# A nanobody against a Heterostelium pallidum peptidylprolyl isomerase

The target is a peptidylprolyl isomerase from Heterostelium pallidum. The site is an aromatic pocket lined by Tyr26, Phe36, Tyr46 and Trp59, bordered by one loop carrying Lys54, Val55 and Ile56 and another running from Pro78 to Ile91.

Target sequence: MGVDKVVIKAGNGIKPPKGVTVTVHYIGKLKDGTIFDNSIKKGVPYTFKLGFGKVIKGWDQGVAEMSVGEKAELTITPDLGYGARGIPGVIPGNSVLIFEVELITFK

Starting nanobody: QVQLAESGGGLVQPGGSLRLSCSASGGFDGILFVGWYRQAPGKQRELVASILMLPRDRTNYADSVKGRFTISRDNVEKRVYLEMNNLKPEDTAVYYCNALKDLRDYWGQGTQVTVSS

The predicted pose of the binder on its target:
Amino acid sequence: MGVDKVVIKAGNGIKPPKGVTVTVHYIGKLKDGTIFDNSIKKGVPYTFKLGFGKVIKGWDQGVAEMSVGEKAELTITPDLGYGARGIPGVIPGNSVLIFEVELITFK
Amino acid sequence: QVQLAESGGGLVQPGGSLRLSCSASGGFDGILFVGWYRQAPGKQRELVASILMLPRDRTNYADSVKGRFTISRDNVEKRVYLEMNNLKPEDTAVYYCNALKDLRDYWGQGTQVTVSS
């Protein structure tokens, strides 16, 4: 699998079904530790519809396995992230992405 | 899979303004990145402005256009715009809309912008 999840803080066991709107905080970094995004620093959690390609594939897969209140580290291979292309000026091509994600709630 | 269409190019005098528009077949759902690139004769294609959809609110600009160009997204009309102000002869190029979806790059056909007196 292209997404590896390591639990940092356990959740309540209730996982979001496909199609619900999830709300997360996250810190995104490269393998060398460079932080490219941090929702906590922005003070605004991120909300998206789960399982519908609104985010990179690694998030759709990884967050679906989290439960409410869980904090986890997701390690995402490039094929489930931004691929060989990357994002100019932000994420190099073929980057492994490491996200610390906290699932706050879903509805 | 995704067809991109640019519009809004044309001939303008130095100091003038244009607004380029990019539409995508089916809208921008699932598109993680939109960039405006340009290619002048004899030069390599360069990224001019971009908007990253995850993290959603991140825009980036080439130094040569900062303060003059603005990229934006209109979710109602399902378009991405490039507002170009204070245009210079050096901005003359074919401008391309680029989108990233499902790890594939999609490109429009390009729209010509000519800045000339």
């Amino acid at each position: 699998m292209g997404v590896d999840k390591v639990v940092i803080k356990a959740g309540n066991g209730i996982k979001p079904p496909k199609g619900v709107t999830v709300t997360v905080h996250y810190i995104g970094k490269l393998k060398d530790g460079t932080i490219f995004d941090n929702s906590i620093k922005k003070g605004v959690p991120y909300t998206f519809k789960l399982g519908f390609g609104k985010v990179i594939k690694g998030w759709d897969q990884g967050v679906a396995e989290m439960s409410v209140g869980e904090k986890a580290e997701l390690t995402i291979t490039p094929d489930l992230g931004y691929g060989a292309r990357g994002i100019p000026g932000v994420i190099p091509g073929n980057s492994v992405l490491i996200f610390e994600v906290e699932l706050i709630t879903f509805k | 899979q995704v067809q991109l269409a640019e519009s809004g190019g044309g001939l303008v005098q130095p100091g003038g303004s244009l607004r380029l528009s990019c539409s995508a077949s089916g809208g921008f759902d699932g598109i993680l990145f939109v960039g405006w690139y340009r290619q002048a004769p004899g030069k390599q294609r360069e990224l001019v402005a971009s908007i990253l959809m995850l993290p959603r609110d991140r825009t980036n600009y080439a130094d040569s256009v900062k303060g003059r160009f603005t990229i934006s997204r209109d979710n109602v009309e399902k378009r991405v715009y490039l507002e170009m102000n204070n245009l210079k002869p050096e901005d003359t190029a074919v401008y391309y809309c680029n989108a990233l979806k499902d790890l594939r790059d999609y490109w429009g056909q390009g729209t010509q912008v000519t800045v000339s007196s």

Numbering is sequential along each chain, with no antibody scheme. All structures and binding effects here are model predictions, and experiments might show otherwise. Each variant makes one swap in the parent sequence, meaning the best design so far.

## CDR1 and CDR2 at the pocket's edge

When leucine 32 to aspartate is introduced in CDR1, the predicted complex is far weaker. The leucine rests against the target's Val55, Ile56 and Tyr82, whereas the variant finds no reliable pose. Burying a carboxylate in that greasy patch is probably too costly.

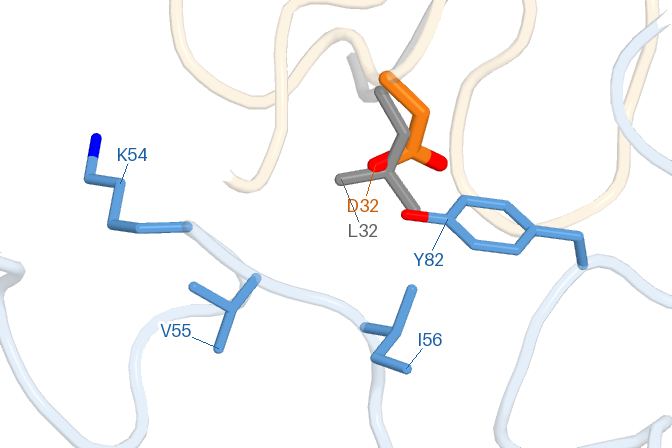
Leucine 32 to aspartate beside target Val55, Ile56 and Tyr82, with the old side chain gray, the new one orange and target residues blue. Each close-up shows one of several predicted models, with close polar atoms joined by dashes; the text follows the consensus of the predictions, so the two can differ.

Methionine 53 to glutamate, in CDR2, is expected to strengthen the complex. The methionine only grazes the target's Tyr46, while glutamate lies against it and makes a hydrogen bond, a plausible source of the gain. The binder's Leu54 also trades target Val55 for Tyr26. Glu53 enters the parent sequence.

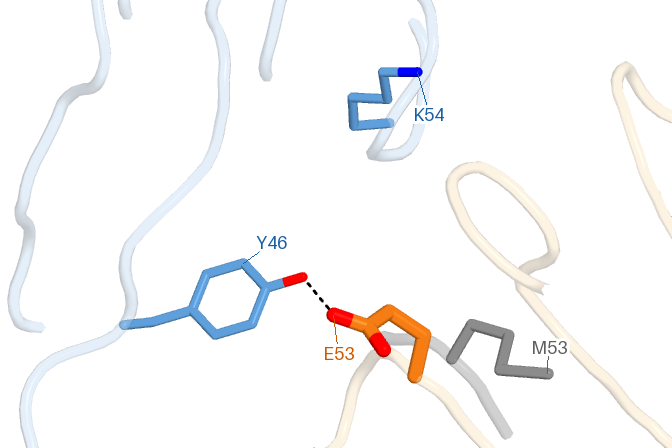
Methionine 53 to glutamate, with target Tyr46 and Lys54.

The phenylalanine 33 to lysine variant, in CDR1, is predicted to bind far less avidly than the parent sequence. The ring lies on the target's Arg85, Ile87 and Pro88, and with lysine no convincing pose emerges. Presumably the flat hydrophobic face is missed, and a positive charge near that arginine is unwelcome.

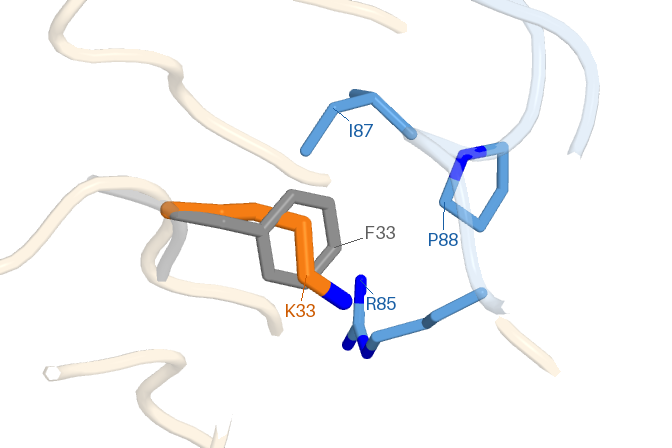
Phenylalanine 33 to lysine, overlaid on the parent's pose, with target Arg85, Ile87 and Pro88.

One would expect leucine 52 to lysine, in CDR2, to bind much more weakly. The leucine meets the target's Ile87 and Val90, which offer nothing to compensate a charge, and the variant cannot be placed with confidence.

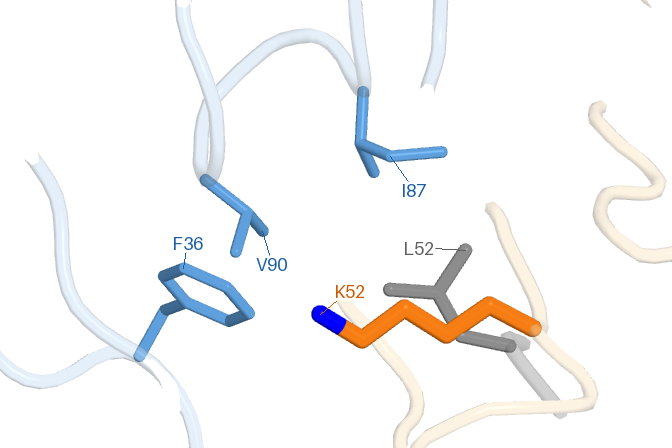
Leucine 52 to lysine, with target Phe36, Ile87 and Val90.

## CDR1 beside the target's Lys54

Aspartate 29 to tyrosine leaves the predicted affinity about the same. A salt bridge to the target's Lys54 gives way to ring packing against that lysine and the target's Phe52, so the charge pair looks replaceable. The parent sequence keeps aspartate.

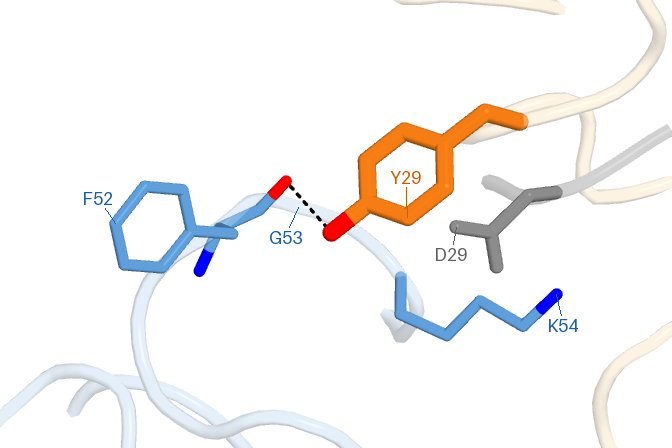
Aspartate 29 to tyrosine, with target Phe52 and Lys54.

With glycine 30 to alanine, the modelled complex is essentially no different. Glycine skims the target's Gly53 and Lys54, and alanine adds only a glancing touch on its Phe52, apparently too little to matter. Glycine stays.

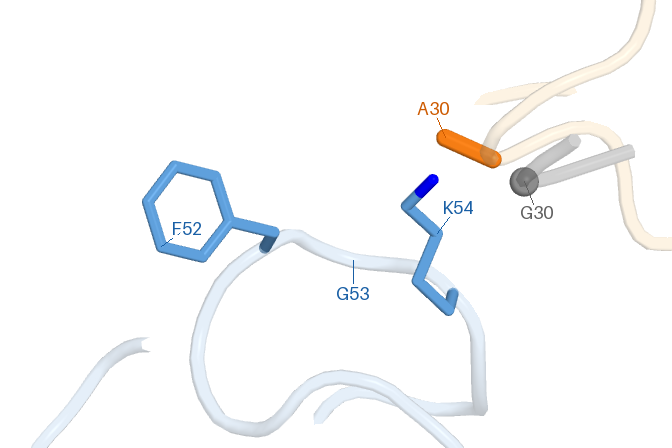
Glycine 30 to alanine, with target Phe52, Gly53 and Lys54.

## CDR2 and CDR3 around the target's Tyr82 loop

Leucine 52 to phenylalanine is expected to strengthen the complex greatly. The ring meets the same target residues, Ile87 and Val90, but probably fills the space better. The interface also resettles: the backbones of binder Leu32 and Glu53 now hydrogen-bond to target Tyr82, binder Leu54 reaches target Phe36, and Glu53 gives up its bond to target Tyr46. Phe52 is carried forward.

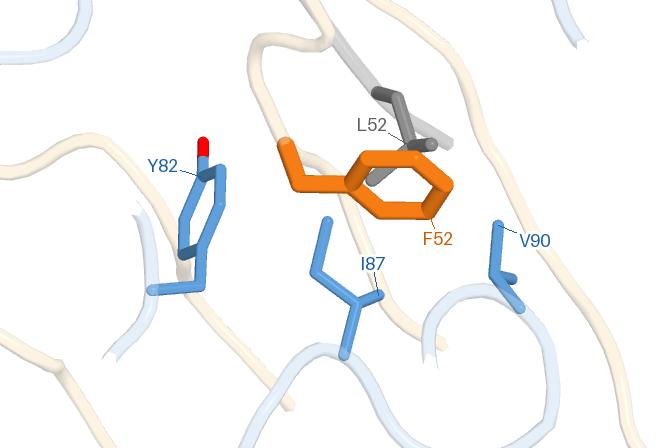
Leucine 52 to phenylalanine, with target Tyr82, Ile87 and Val90.

The leucine 103 to threonine variant, in CDR3, is predicted to bind less avidly. Leucine spans the target's Asp79, Tyr82 and Gly83, and the shorter threonine misses the tyrosine. Binder Leu32 loses its backbone bond to that residue and Leu100 its packing there, suggesting that these contacts support one another.

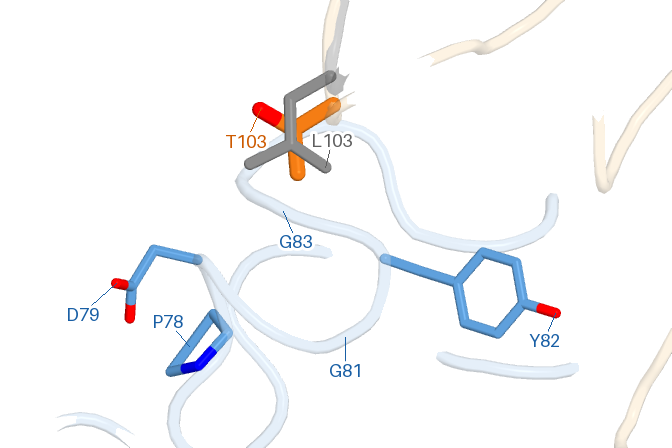
Leucine 103 to threonine, with target Asp79, Tyr82 and Gly83.

One would expect aspartate 57 to glutamate, in CDR2, to bind more tightly than the parent sequence. Neither side chain keeps steady contact with the target, so the contacts do not explain the gain. Glu57 is retained.

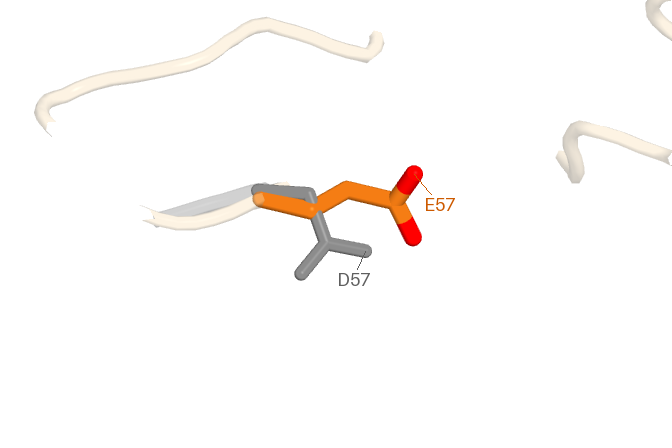
Aspartate 57 to glutamate, with no target residue close enough to be drawn.

Taking the binder's phenylalanine 52 back to leucine brings a large predicted loss of affinity. Leucine still reaches the target's Ile87 and Val90, and even adds Tyr82, but binder Leu32 loses its backbone bond to that tyrosine and Phe33 leaves target Pro88. A new salt bridge from binder Arg58 to target Asp37 does not compensate. The ring seems to help seat its neighbours.

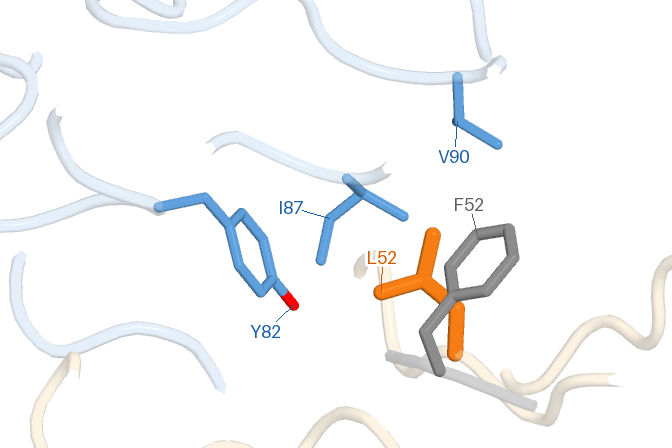
Phenylalanine 52 to leucine, with target Tyr82, Ile87 and Val90.

When leucine 100 to isoleucine is made in CDR3, the computed complex is weaker. Leucine touches both Tyr82 and Arg85 of the target, isoleucine only the arginine, and the binder's Leu32 backbone bond goes again. Branching closer to the backbone may keep the side chain from reaching the tyrosine.

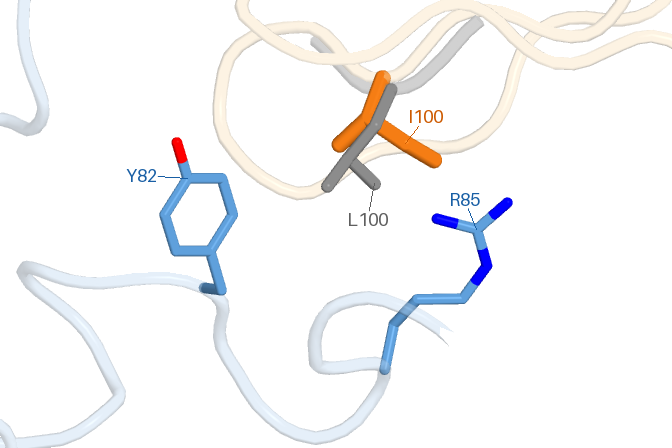
Leucine 100 to isoleucine, with target Tyr82 and Arg85.

## The Lys54 rim

Aspartate 29 to leucine is expected to leave the complex about as it is. Simple packing on the target's Lys54 replaces the salt bridge. As with tyrosine, nonpolar contact seems to serve as well as charge here, and the swap is not kept.

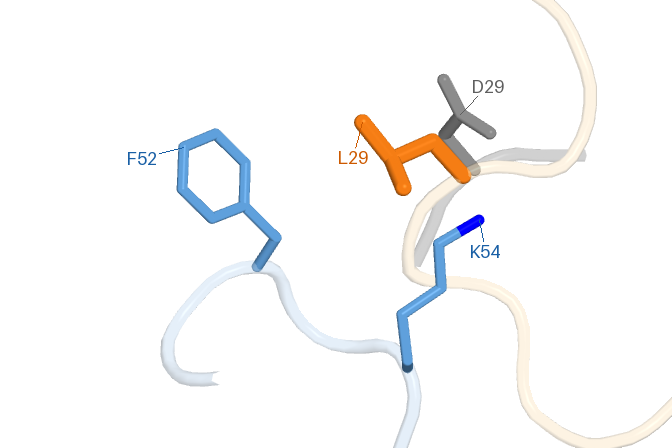
Aspartate 29 to leucine, with target Phe52 and Lys54.

## The CDR2 tip in the pocket

The leucine 54 to isoleucine variant is predicted to bind less avidly. Leucine nestles among the target's Phe36, Ile87 and Ile91, and isoleucine exchanges Ile87 for Tyr82. Meanwhile binder Leu32 and Leu100 both lose hold of that tyrosine, so the altered shape may disturb the packing around it.

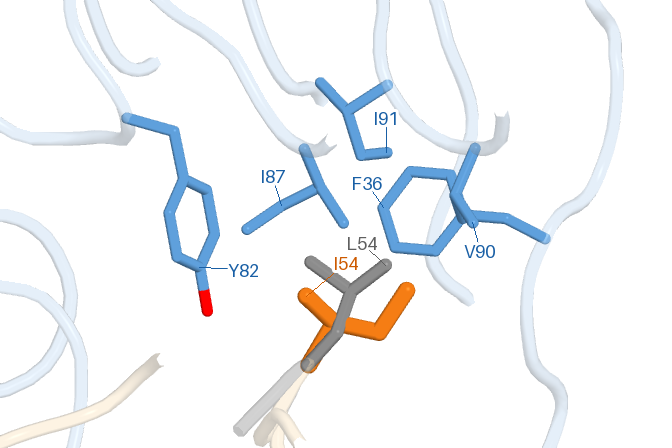
Leucine 54 to isoleucine, with target Phe36, Tyr82, Ile87 and Ile91.

One would expect proline 55 to glutamate to bind far more weakly. Proline sits against the target's Tyr26, Tyr46 and Trp59, with a backbone hydrogen bond to Tyr46, while the variant has no dependable pose. The swap likely both loosens the loop and pushes a charge into an aromatic cavity.

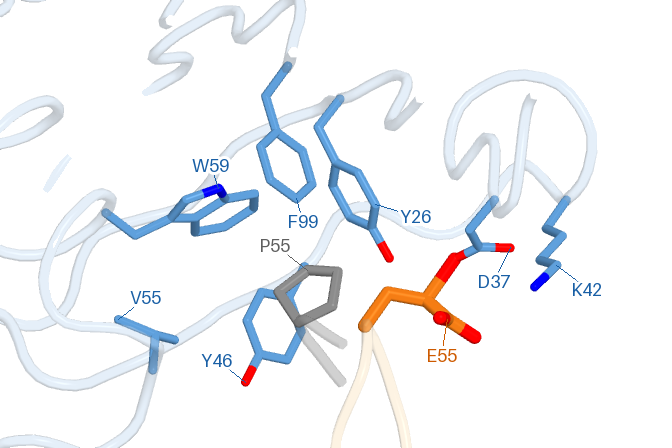
Proline 55 to glutamate, with target Tyr26, Tyr46 and Trp59.

## Side chains facing the target's Tyr82

Leucine 100 to phenylalanine looks neutral for computed affinity. Unlike isoleucine, the ring preserves contact with both Tyr82 and Arg85 of the target, though binder Leu103 slips off target Tyr82 and Gly83, perhaps cancelling any benefit. Leucine stays.

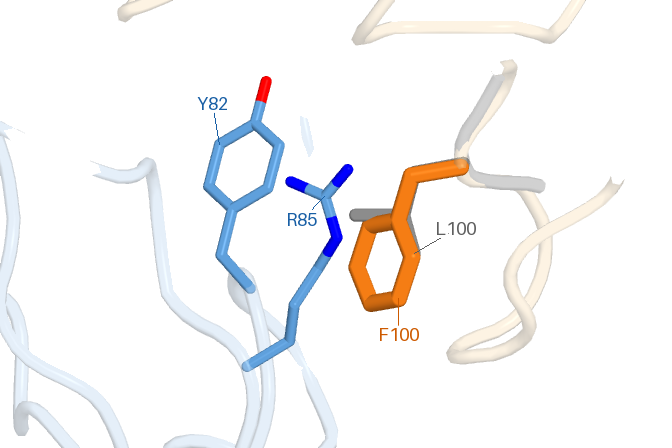
Leucine 100 to phenylalanine, with target Tyr82 and Arg85.

With glutamate 53 to phenylalanine, the predicted complex is about as tight as before. Both residues bond to the target's Tyr82 through the backbone. Glutamate's earlier link to target Tyr46 is already gone, which may be why the side chain now matters little. The parent sequence stands.

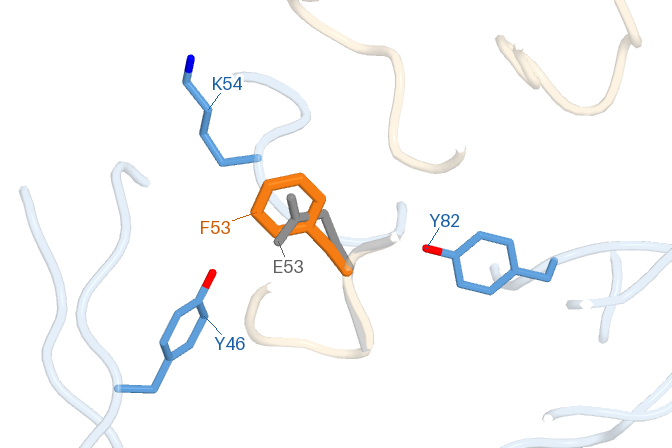
Glutamate 53 to phenylalanine, with target Tyr46, Lys54 and Tyr82.

Leucine 32 to tyrosine is expected to weaken the complex greatly. Tyrosine still contacts the target's Val55 and Ile56 and gains a hydrogen bond to the Val55 backbone, but forfeits both packing and backbone bonding to Tyr82. Binder Leu100 also loses target Tyr82 and Arg85. The ring is probably too bulky for this niche.

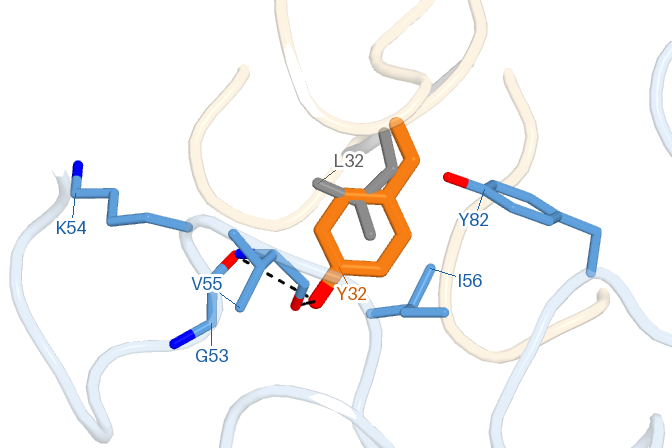
Leucine 32 to tyrosine, with target Val55, Ile56 and Tyr82.

## What the target wants

The best design combines leucine 52 to phenylalanine, methionine 53 to glutamate and aspartate 57 to glutamate. It has a confidently modelled interface and is predicted to bind far better than the starting nanobody.

Final sequence: QVQLAESGGGLVQPGGSLRLSCSASGGFDGILFVGWYRQAPGKQRELVASIFELPRERTNYADSVKGRFTISRDNVEKRVYLEMNNLKPEDTAVYYCNALKDLRDYWGQGTQVTVSS

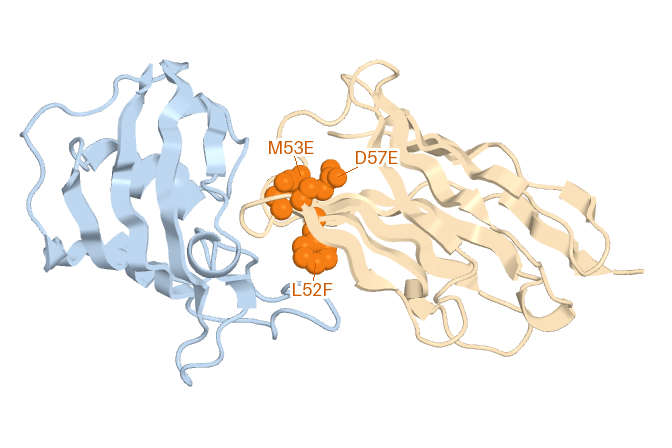
The final complex, with the target pale blue, the binder pale orange and the side chains that differ from the start as orange spheres.

The predictions favor a closely fitted hydrophobic core. In CDR2, that means Phe52 against the target's Ile87 and Val90, Leu54 beside its Phe36, and Pro55 in its aromatic pocket. In CDR1, they favor Leu32 against target Val55, Ile56 and Tyr82, and Phe33 across target Arg85, Ile87 and Pro88. CDR3 does best with side chains that can reach the target's Tyr82: leucine or phenylalanine at 100, and leucine at 103. Loss of the binder's Leu32 backbone bond to that tyrosine repeatedly accompanies weaker predicted binding.

Binder positions 29 and 30 tolerate the swaps tried, position 53 accepts glutamate or phenylalanine once Phe52 is present, and glutamate is preferred at 57 for no evident reason. The predictions argue against charges at binder positions 32, 33, 52 and 55, a large ring at 32, and beta-branched replacements for the leucines at 54, 100 and 103.